The target was a winged helix DNA-binding protein from Clostridium.

Target sequence: MKNYLDNMNLVDLISEMHKILRNKVNNVWDKNNIEKINQTESHILGILGREKRTVAELSRDINISRQAAHKCVQNLIERGYLTVEGREGNNKEKLVRLTVKGEKCNDDMLFIKQEIEAEIIEEIGESSVEIIKLLLKKKWID

Starting minibinder sequence: MSEEIEKLRRQVRRLERMLRFIQMLIRRVEDSGDDSDEARHRAERYRDYYRMYRSQYRQVRRALREAEAR

Folding the sequences together gives this model.
Amino acid sequence: MKNYLDNMNLVDLISEMHKILRNKVNNVWDKNNIEKINQTESHILGILGREKRTVAELSRDINISRQAAHKCVQNLIERGYLTVEGREGNNKEKLVRLTVKGEKCNDDMLFIKQEIEAEIIEEIGESSVEIIKLLLKKKWID
Amino acid sequence: MSEEIEKLRRQVRRLERMLRFIQMLIRRVEDSGDDSDEARHRAERYRDYYRMYRSQYRQVRRALREAEAR
Repeated sequence: MKNYLDNMNLVDLISEMHKILRNKVNNVWDKNNIEKINQTESHILGILGREKRTVAELSRDINISRQAAHKCVQNLIERGYLTVEGREGNNKEKLVRLTVKGEKCNDDMLFIKQEIEAEIIEEIGESSVEIIKLLLKKKWID
Repeated sequence: MSEEIEKLRRQVRRLERMLRFIQMLIRRVEDSGDDSDEARHRAERYRDYYRMYRSQYRQVRRALREAEAR
């Protein structure tokens, strides 16, 4: 019986569901890929899929130290997911962008998430999923 | 028996959602006006995904028609 959720407050329900969904994404990814992508790396790749960013901007976007962001970005560059632009001029403002490998990783992750969403729709209905998305997009806390 | 048909129908619904999703992604790239190499690679990758899912869809649809006809 999976009614351990019955008495959880909203904050803990959100945390628990995030954990369950993140684990599902990771499990599907790990079955199909030798190279692991942790949550911080996935987050960085996702941001860069929308626009190029400096390391400083990435550190602020994901709320980690500049040093941690630099180390993560360098690791992803070494593994072929990222590259940098801006050889000339200001080296401190070099833009990080996805390689083709990074783009493929983002797309593979996106398709995994979309498949999971399709399964959730089968369990709770499309209108329920739409309502959840609409509510999550609102600003709950300043 | 009816469990087999329901499993196949569930797969049909999943594949239809995936195909619609991929078509939307392709349209988004085409409508962007972005002609960079990155955009071209992205569109080609999405078309590859579409073909893969469409192949699965045709397979499952055939299996469903056969199961329903027996």

All structures and binding effects described here were computed, and none was measured.

The first variant carried R10->Q in helix 1 of the binder, where the arginine lay against target E122 and formed a salt bridge with E123. The edit was predicted to diminish binding, and the starting design remained the current lead. Glutamine still reached E122 but lost the salt bridge, which suggested that positive charge was useful beside these acidic residues.

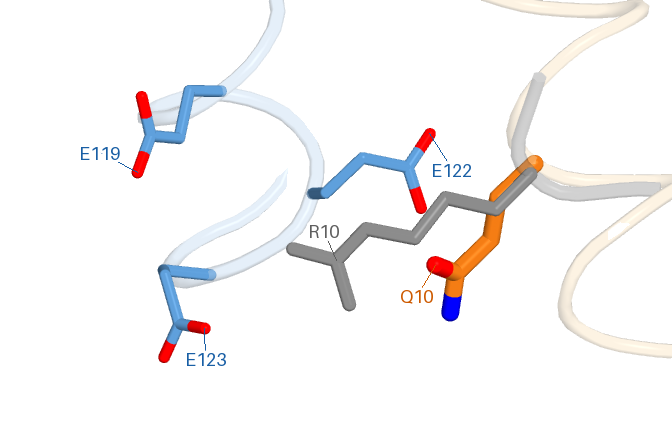
Binder edit R10->Q near target E119, E122 and E123, with the old side chain in gray, the new one in orange and the target's residues in blue. Only one of the repeated predictions is pictured each time, with dashes for its possible hydrogen bonds; the text follows the consensus of the predictions, so the two can differ.

F21->K replaced a helix 1 phenylalanine that rested on target L110, F111 and Q114. This variant was predicted to bind far worse and was set aside. Lysine kept only the contact with Q114. Withdrawing an aromatic ring from the nonpolar L110 and F111 plausibly contributed, at least in this version of the binder.

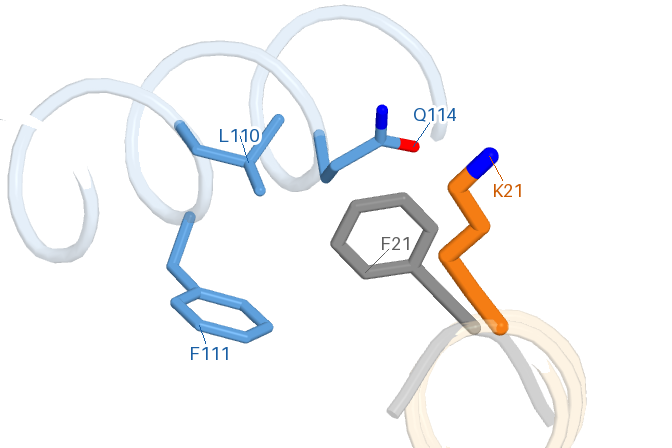
Binder edit F21->K beside target L110, F111 and Q114.

R14->I changed another helix 1 arginine, which touched target E115 and paired with its charge. The predicted effect was positive, and the variant became the current lead. Isoleucine left E115 and settled against A118, E119 and E122, while binder R13 gained packing against E122. In this background, a compact nonpolar side chain fitting against alanine and the glutamates' carbon atoms may have been worth more than the salt bridge.

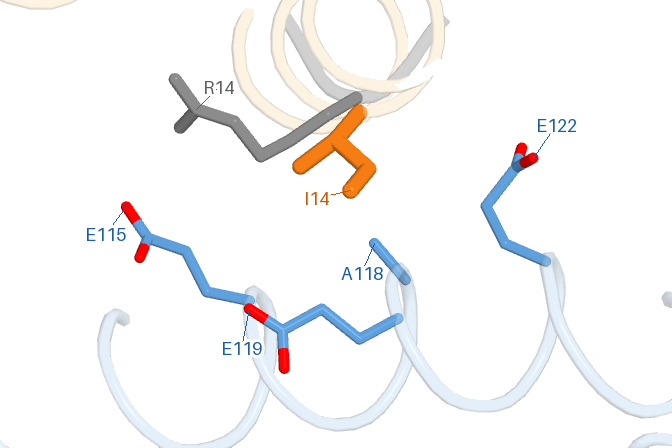
Binder edit R14->I with target E115, A118, E119 and E122.

In helix 2, R45->N altered an arginine that contacted target E103 and K104 and made salt bridges to E103 and D107. Predicted binding was essentially unchanged, so the current lead was kept. Asparagine only grazed D107. The contacts did not explain why the salt bridges could be given up so cheaply.

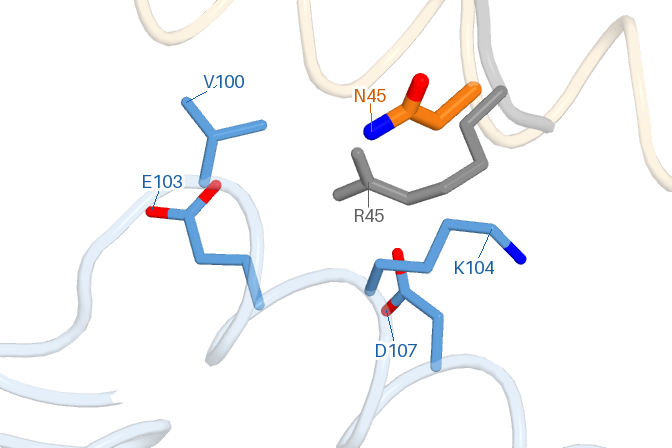
Binder edit R45->N near target V100, E103, K104 and D107.

R45->E reversed the charge of the same arginine, the partner of target E103 and D107. It was predicted to destabilize the complex severely and was not retained. Glutamate made only a marginal contact with K104. Since neutral asparagine had been tolerated, repulsion from the target's acidic side chains was a likelier cause than the missing salt bridges alone.

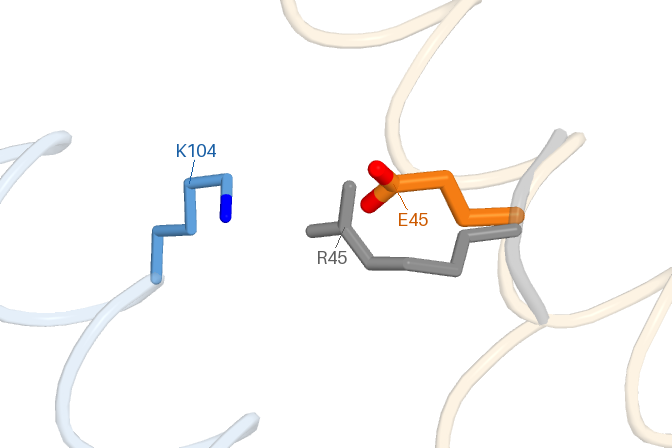
Binder edit R45->E near target K104, with the old binder laid onto the new pose.

Y49->S shortened a helix 2 tyrosine that hydrogen-bonded to target D108 and lay against both D108 and F111. The variant was predicted to bind worse than the current lead. Serine still touched F111 but no longer reached D108. The smaller contact surface may have mattered in this background, although the edit removed the ring and the hydrogen bond together.

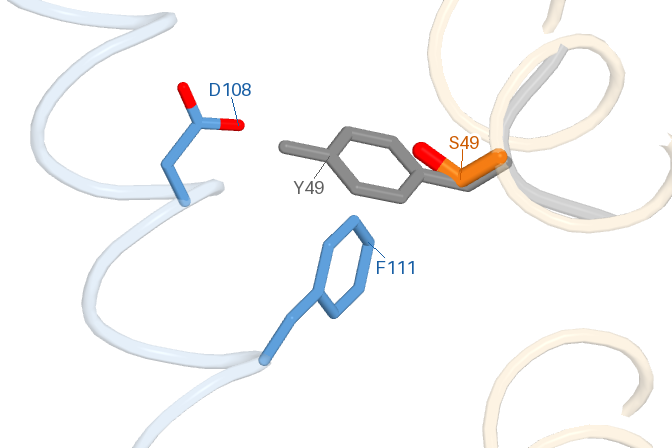
Binder edit Y49->S beside target D108 and F111.

R13->S was made in helix 1, at an arginine that leaned on target E122 and formed a salt bridge with it. The edit was predicted to impair binding and was dropped. Serine hydrogen-bonded to E122, but this short, neutral side chain apparently could not make up for arginine's charge and packing.

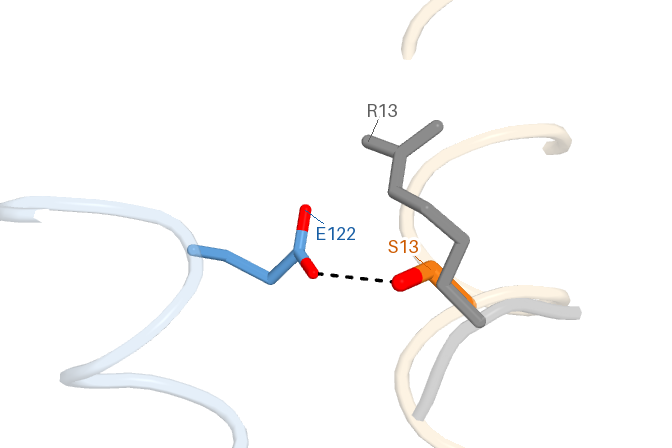
Binder edit R13->S next to target E122.

F21->Q put an amide in place of the binder ring that covered target L110, F111 and Q114. Its predicted effect was negative, leaving the current lead in place. Glutamine merely brushed Q114 and made no contact with the two nonpolar residues. As with lysine, the uncovered hydrophobic patch was a possible cause.

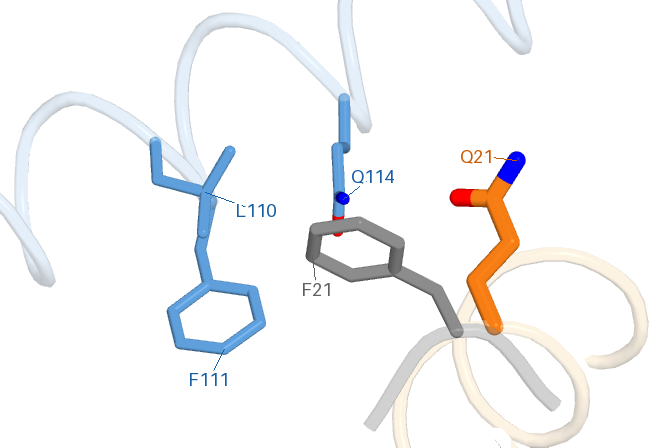
Binder edit F21->Q with target L110, F111 and Q114.

Y49->I substituted a branched aliphatic residue for the tyrosine that met target F111 and hydrogen-bonded to D108. This edit was predicted to diminish binding and was not carried forward. Like serine, isoleucine touched F111 alone. Hydrophobicity by itself therefore seemed insufficient to replace tyrosine in this design.

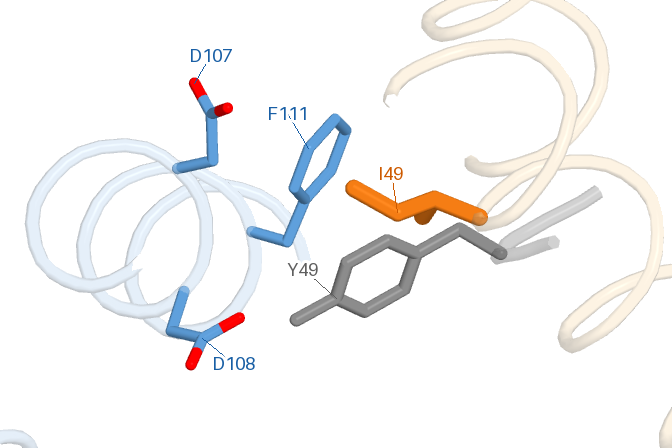
Binder edit Y49->I near target D107, D108 and F111.

H41->R lengthened a helix 2 residue that had no persistent contact with the target. The edit was predicted to boost binding, and this variant, which also carried I14, became the current lead. Arginine reached target V100 and formed a salt bridge with E103. Elsewhere, binder R45 gained packing against D107, M18 lost its contact with F111, and E38 came close to the like-charged E103. The added packing and charge pairing probably outweighed those drawbacks.

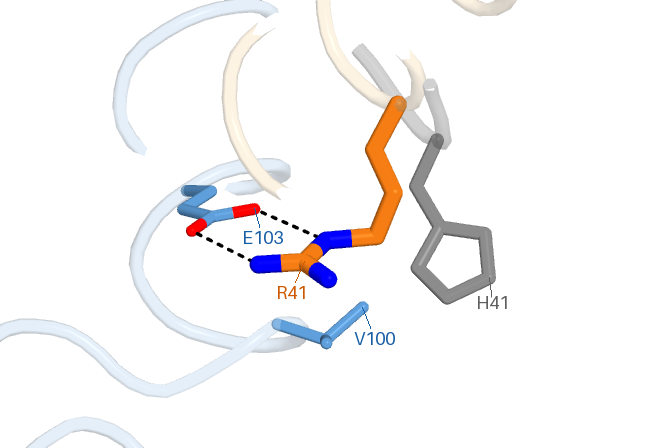
Binder edit H41->R with target V100 and E103.

R45->M removed the charge from an arginine that now lay along target E103, K104 and D107, with salt bridges to both acids. A negative effect was predicted, and R45 stayed. Methionine retained contact with K104 and D107 but formed no salt bridge. Binder R42 paired with D107 instead, M18 regained F111, and Y49 hydrogen-bonded to the D108 backbone. Lost charge was an incomplete explanation, given the earlier tolerance of asparagine; a nonpolar side chain may have suited this charged surface less well, or the changed background may have mattered.

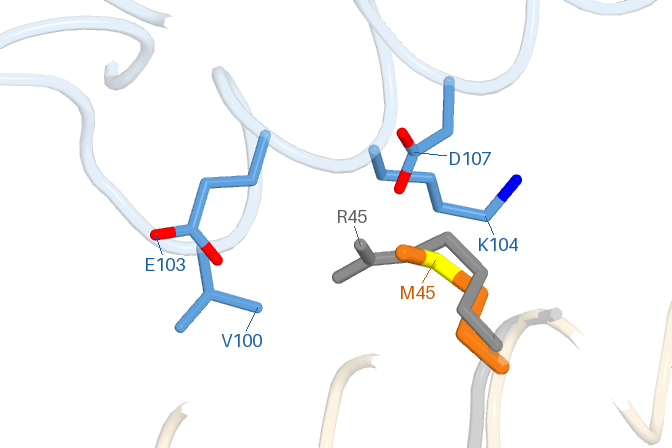
Binder edit R45->M among target V100, E103, K104 and D107.

R10->K exchanged one basic residue for another where the binder touched target E122 and paired with E123. The variant was predicted to bind about as well as the current lead, which was retained. Lysine preserved both interactions, and binder Y49 gained a hydrogen bond to the D108 backbone. Together with the glutamine variant, this suggested that charge mattered more at position 10 than the particular basic group.

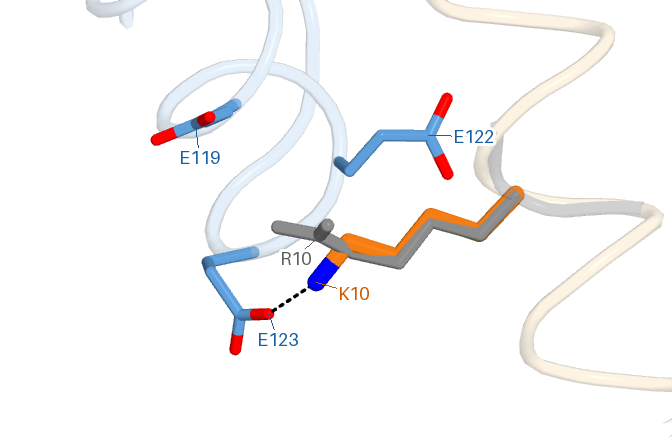
Binder edit R10->K near target E119, E122 and E123.

Y49->F deleted the hydroxyl of the tyrosine that hydrogen-bonded to target D108 and rested on D108 and F111. The predicted effect was neutral, and the edit was not adopted. Phenylalanine lost the hydrogen bond but lay against D107, D108 and F111. The hydroxyl thus appeared dispensable, with the extra ring contact perhaps compensating.

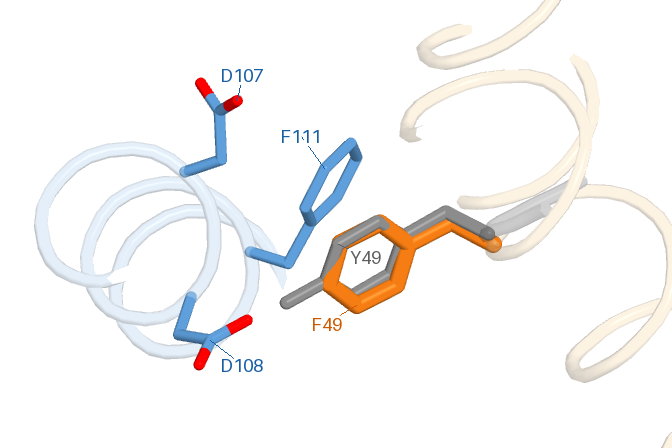
Binder edit Y49->F beside target D107, D108 and F111.

F21->K was then tested in the design carrying I14 and R41, where the phenylalanine still contacted target L110, F111 and Q114. This time it was predicted to leave binding roughly unchanged, and the current lead stood. Lysine again touched only Q114, so the local contacts did not explain the contrast with the earlier large penalty. The intervening edits may have made the complex less dependent on F21, but that was not established.

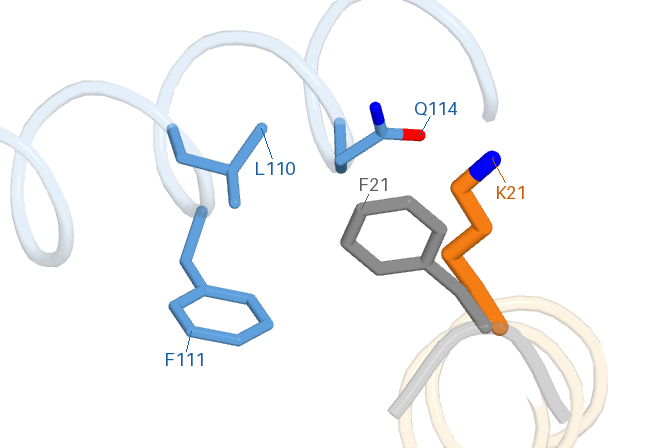
Binder edit F21->K shown with target L110, F111 and Q114.

I14->K introduced a positive charge where the helix 1 isoleucine sat against target A118, E119 and E122. No appreciable change in binding was predicted, and I14 was kept. Lysine maintained those contacts and added a salt bridge to E119, while binder Y46 gained a hydrogen bond to D107 and Y53 gained packing against E115. Its carbon chain probably stood in for isoleucine, and the cost of shielding charged groups from water may have offset the new pairing.

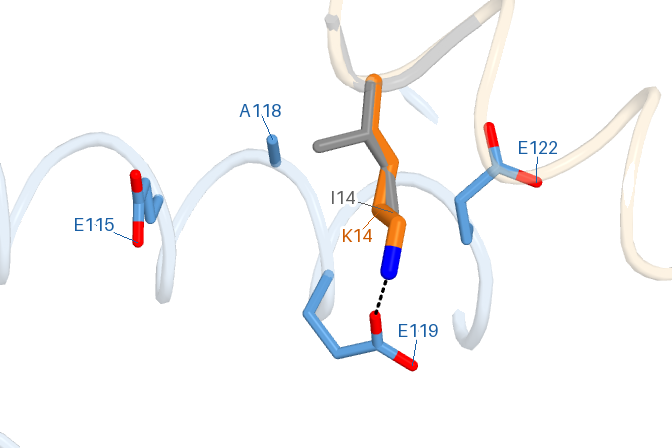
Binder edit I14->K with target E115, A118, E119 and E122.

I14->R restored the original residue in place of the isoleucine contacting target A118, E119 and E122. The variant was predicted to bind much like the current lead and did not replace it. Arginine returned to E115 and its salt bridge, and binder M18, Y46 and Y53 gained interactions with F111, D107 and E115, respectively. Those gains may have balanced the lost packing. The earlier advantage of isoleucine was no longer evident with R41 present.

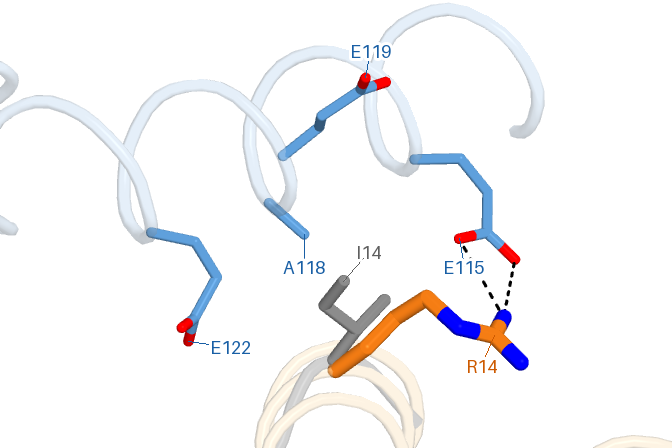
Binder edit I14->R near target E115, A118, E119 and E122.

R17->Q neutralized a helix 1 arginine that lay on target A118 and I121 and formed a salt bridge with E122. The predicted stability of the complex stayed about the same, and the edit was not taken up. Glutamine kept the nonpolar contacts and hydrogen-bonded to E122 and to the backbone of A118. These bonds plausibly substituted for the salt bridge.

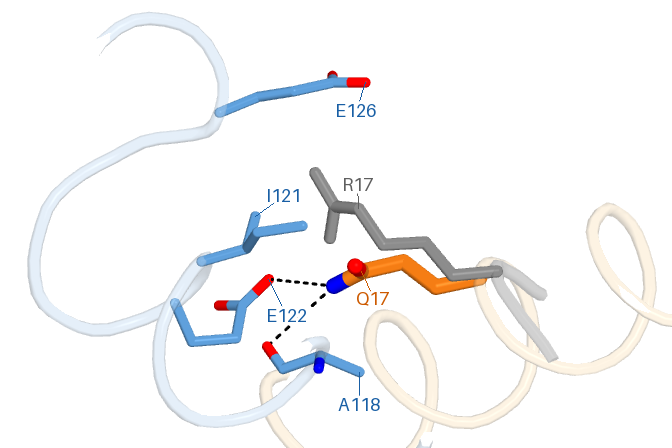
Binder edit R17->Q with target A118, I121, E122 and E126.

Y49->N placed a small amide where the binder's tyrosine covered target D108 and F111 and hydrogen-bonded to D108. Its predicted effect was negligible, and the tyrosine remained. Asparagine touched only F111, just as serine and isoleucine had, so the contacts did not account for its milder outcome. Those variants lacked R41, which left open whether the side chain or the background made the difference.

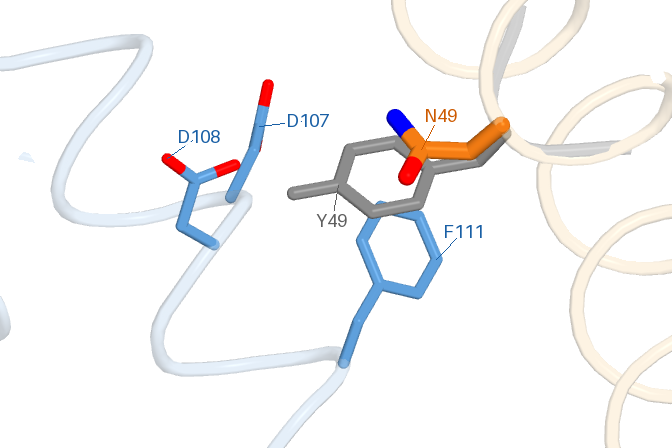
Binder edit Y49->N near target D107, D108 and F111.

Y49->P replaced the same helix 2 tyrosine, with its contacts to target D108 and F111. The edit was predicted to impair binding greatly and was discarded. Proline touched only F111, and the binder shifted on the target. Binder R10 lost E122 and E123, and R13 lost its packing against E122; new salt bridges joined R13 to E126 and R17 to E117, and I14 met I121. Proline lacks the backbone amide hydrogen needed within a helix, so it probably disturbed helix 2 and thereby the wider interface.

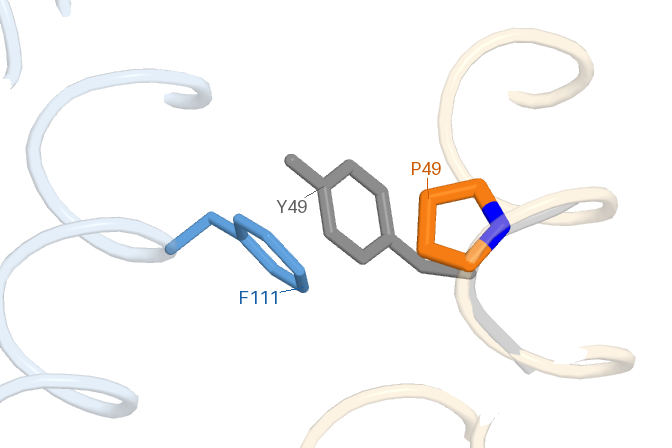
Binder edit Y49->P beside target F111, with the old binder laid onto the new pose.

The best design overall carried R14->I/H41->R. It was predicted to bind better than the starting design, and its interface was modelled with confidence.

Final minibinder sequence: MSEEIEKLRRQVRILERMLRFIQMLIRRVEDSGDDSDEARRRAERYRDYYRMYRSQYRQVRRALREAEAR

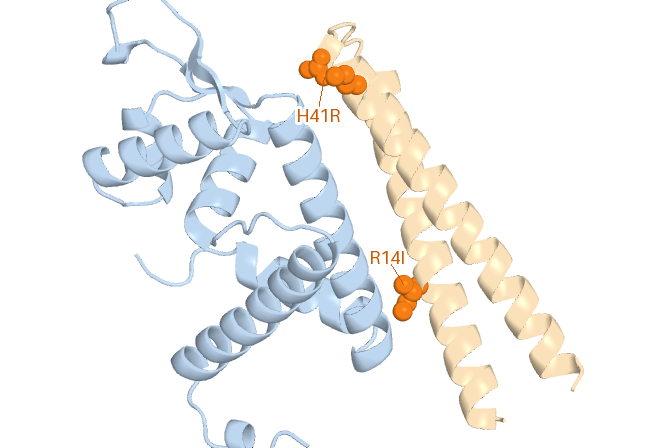
The whole final complex, with the target in pale blue, the binder in pale orange and the side chains that differ from the start as orange spheres.

The predictions favored a binder that met this acidic, helical surface with positive charge at both ends and nonpolar packing between them. Near target E122 and E123, they favored arginine or lysine at binder position 10 and arginine over serine at 13. Near E103 and D107, they favored arginine at 41, which also reached V100, and at 45, although asparagine was tolerated there before R41 was added. Position 17 accepted arginine or glutamine, both able to cover A118 and I121 while interacting with E122. Isoleucine at 14 helped initially, but lysine and arginine matched it once R41 was present.

In the middle, target F111 was contacted by binder F21, I22, L25, Y46 and Y49, while M18 lay against Q114 and E115 and Y53 hydrogen-bonded to E115. Of these, only positions 21 and 49 were varied. Aromatic residues were the most dependable choices at both, although the final background tolerated lysine at 21 and asparagine at 49. The predictions argued most strongly against glutamate at 45 and proline at 49, and against lysine at 21 in the starting design. They also disfavored glutamine at 10 and 21, methionine at 45, and serine or isoleucine at 49, each in the background in which it was tested.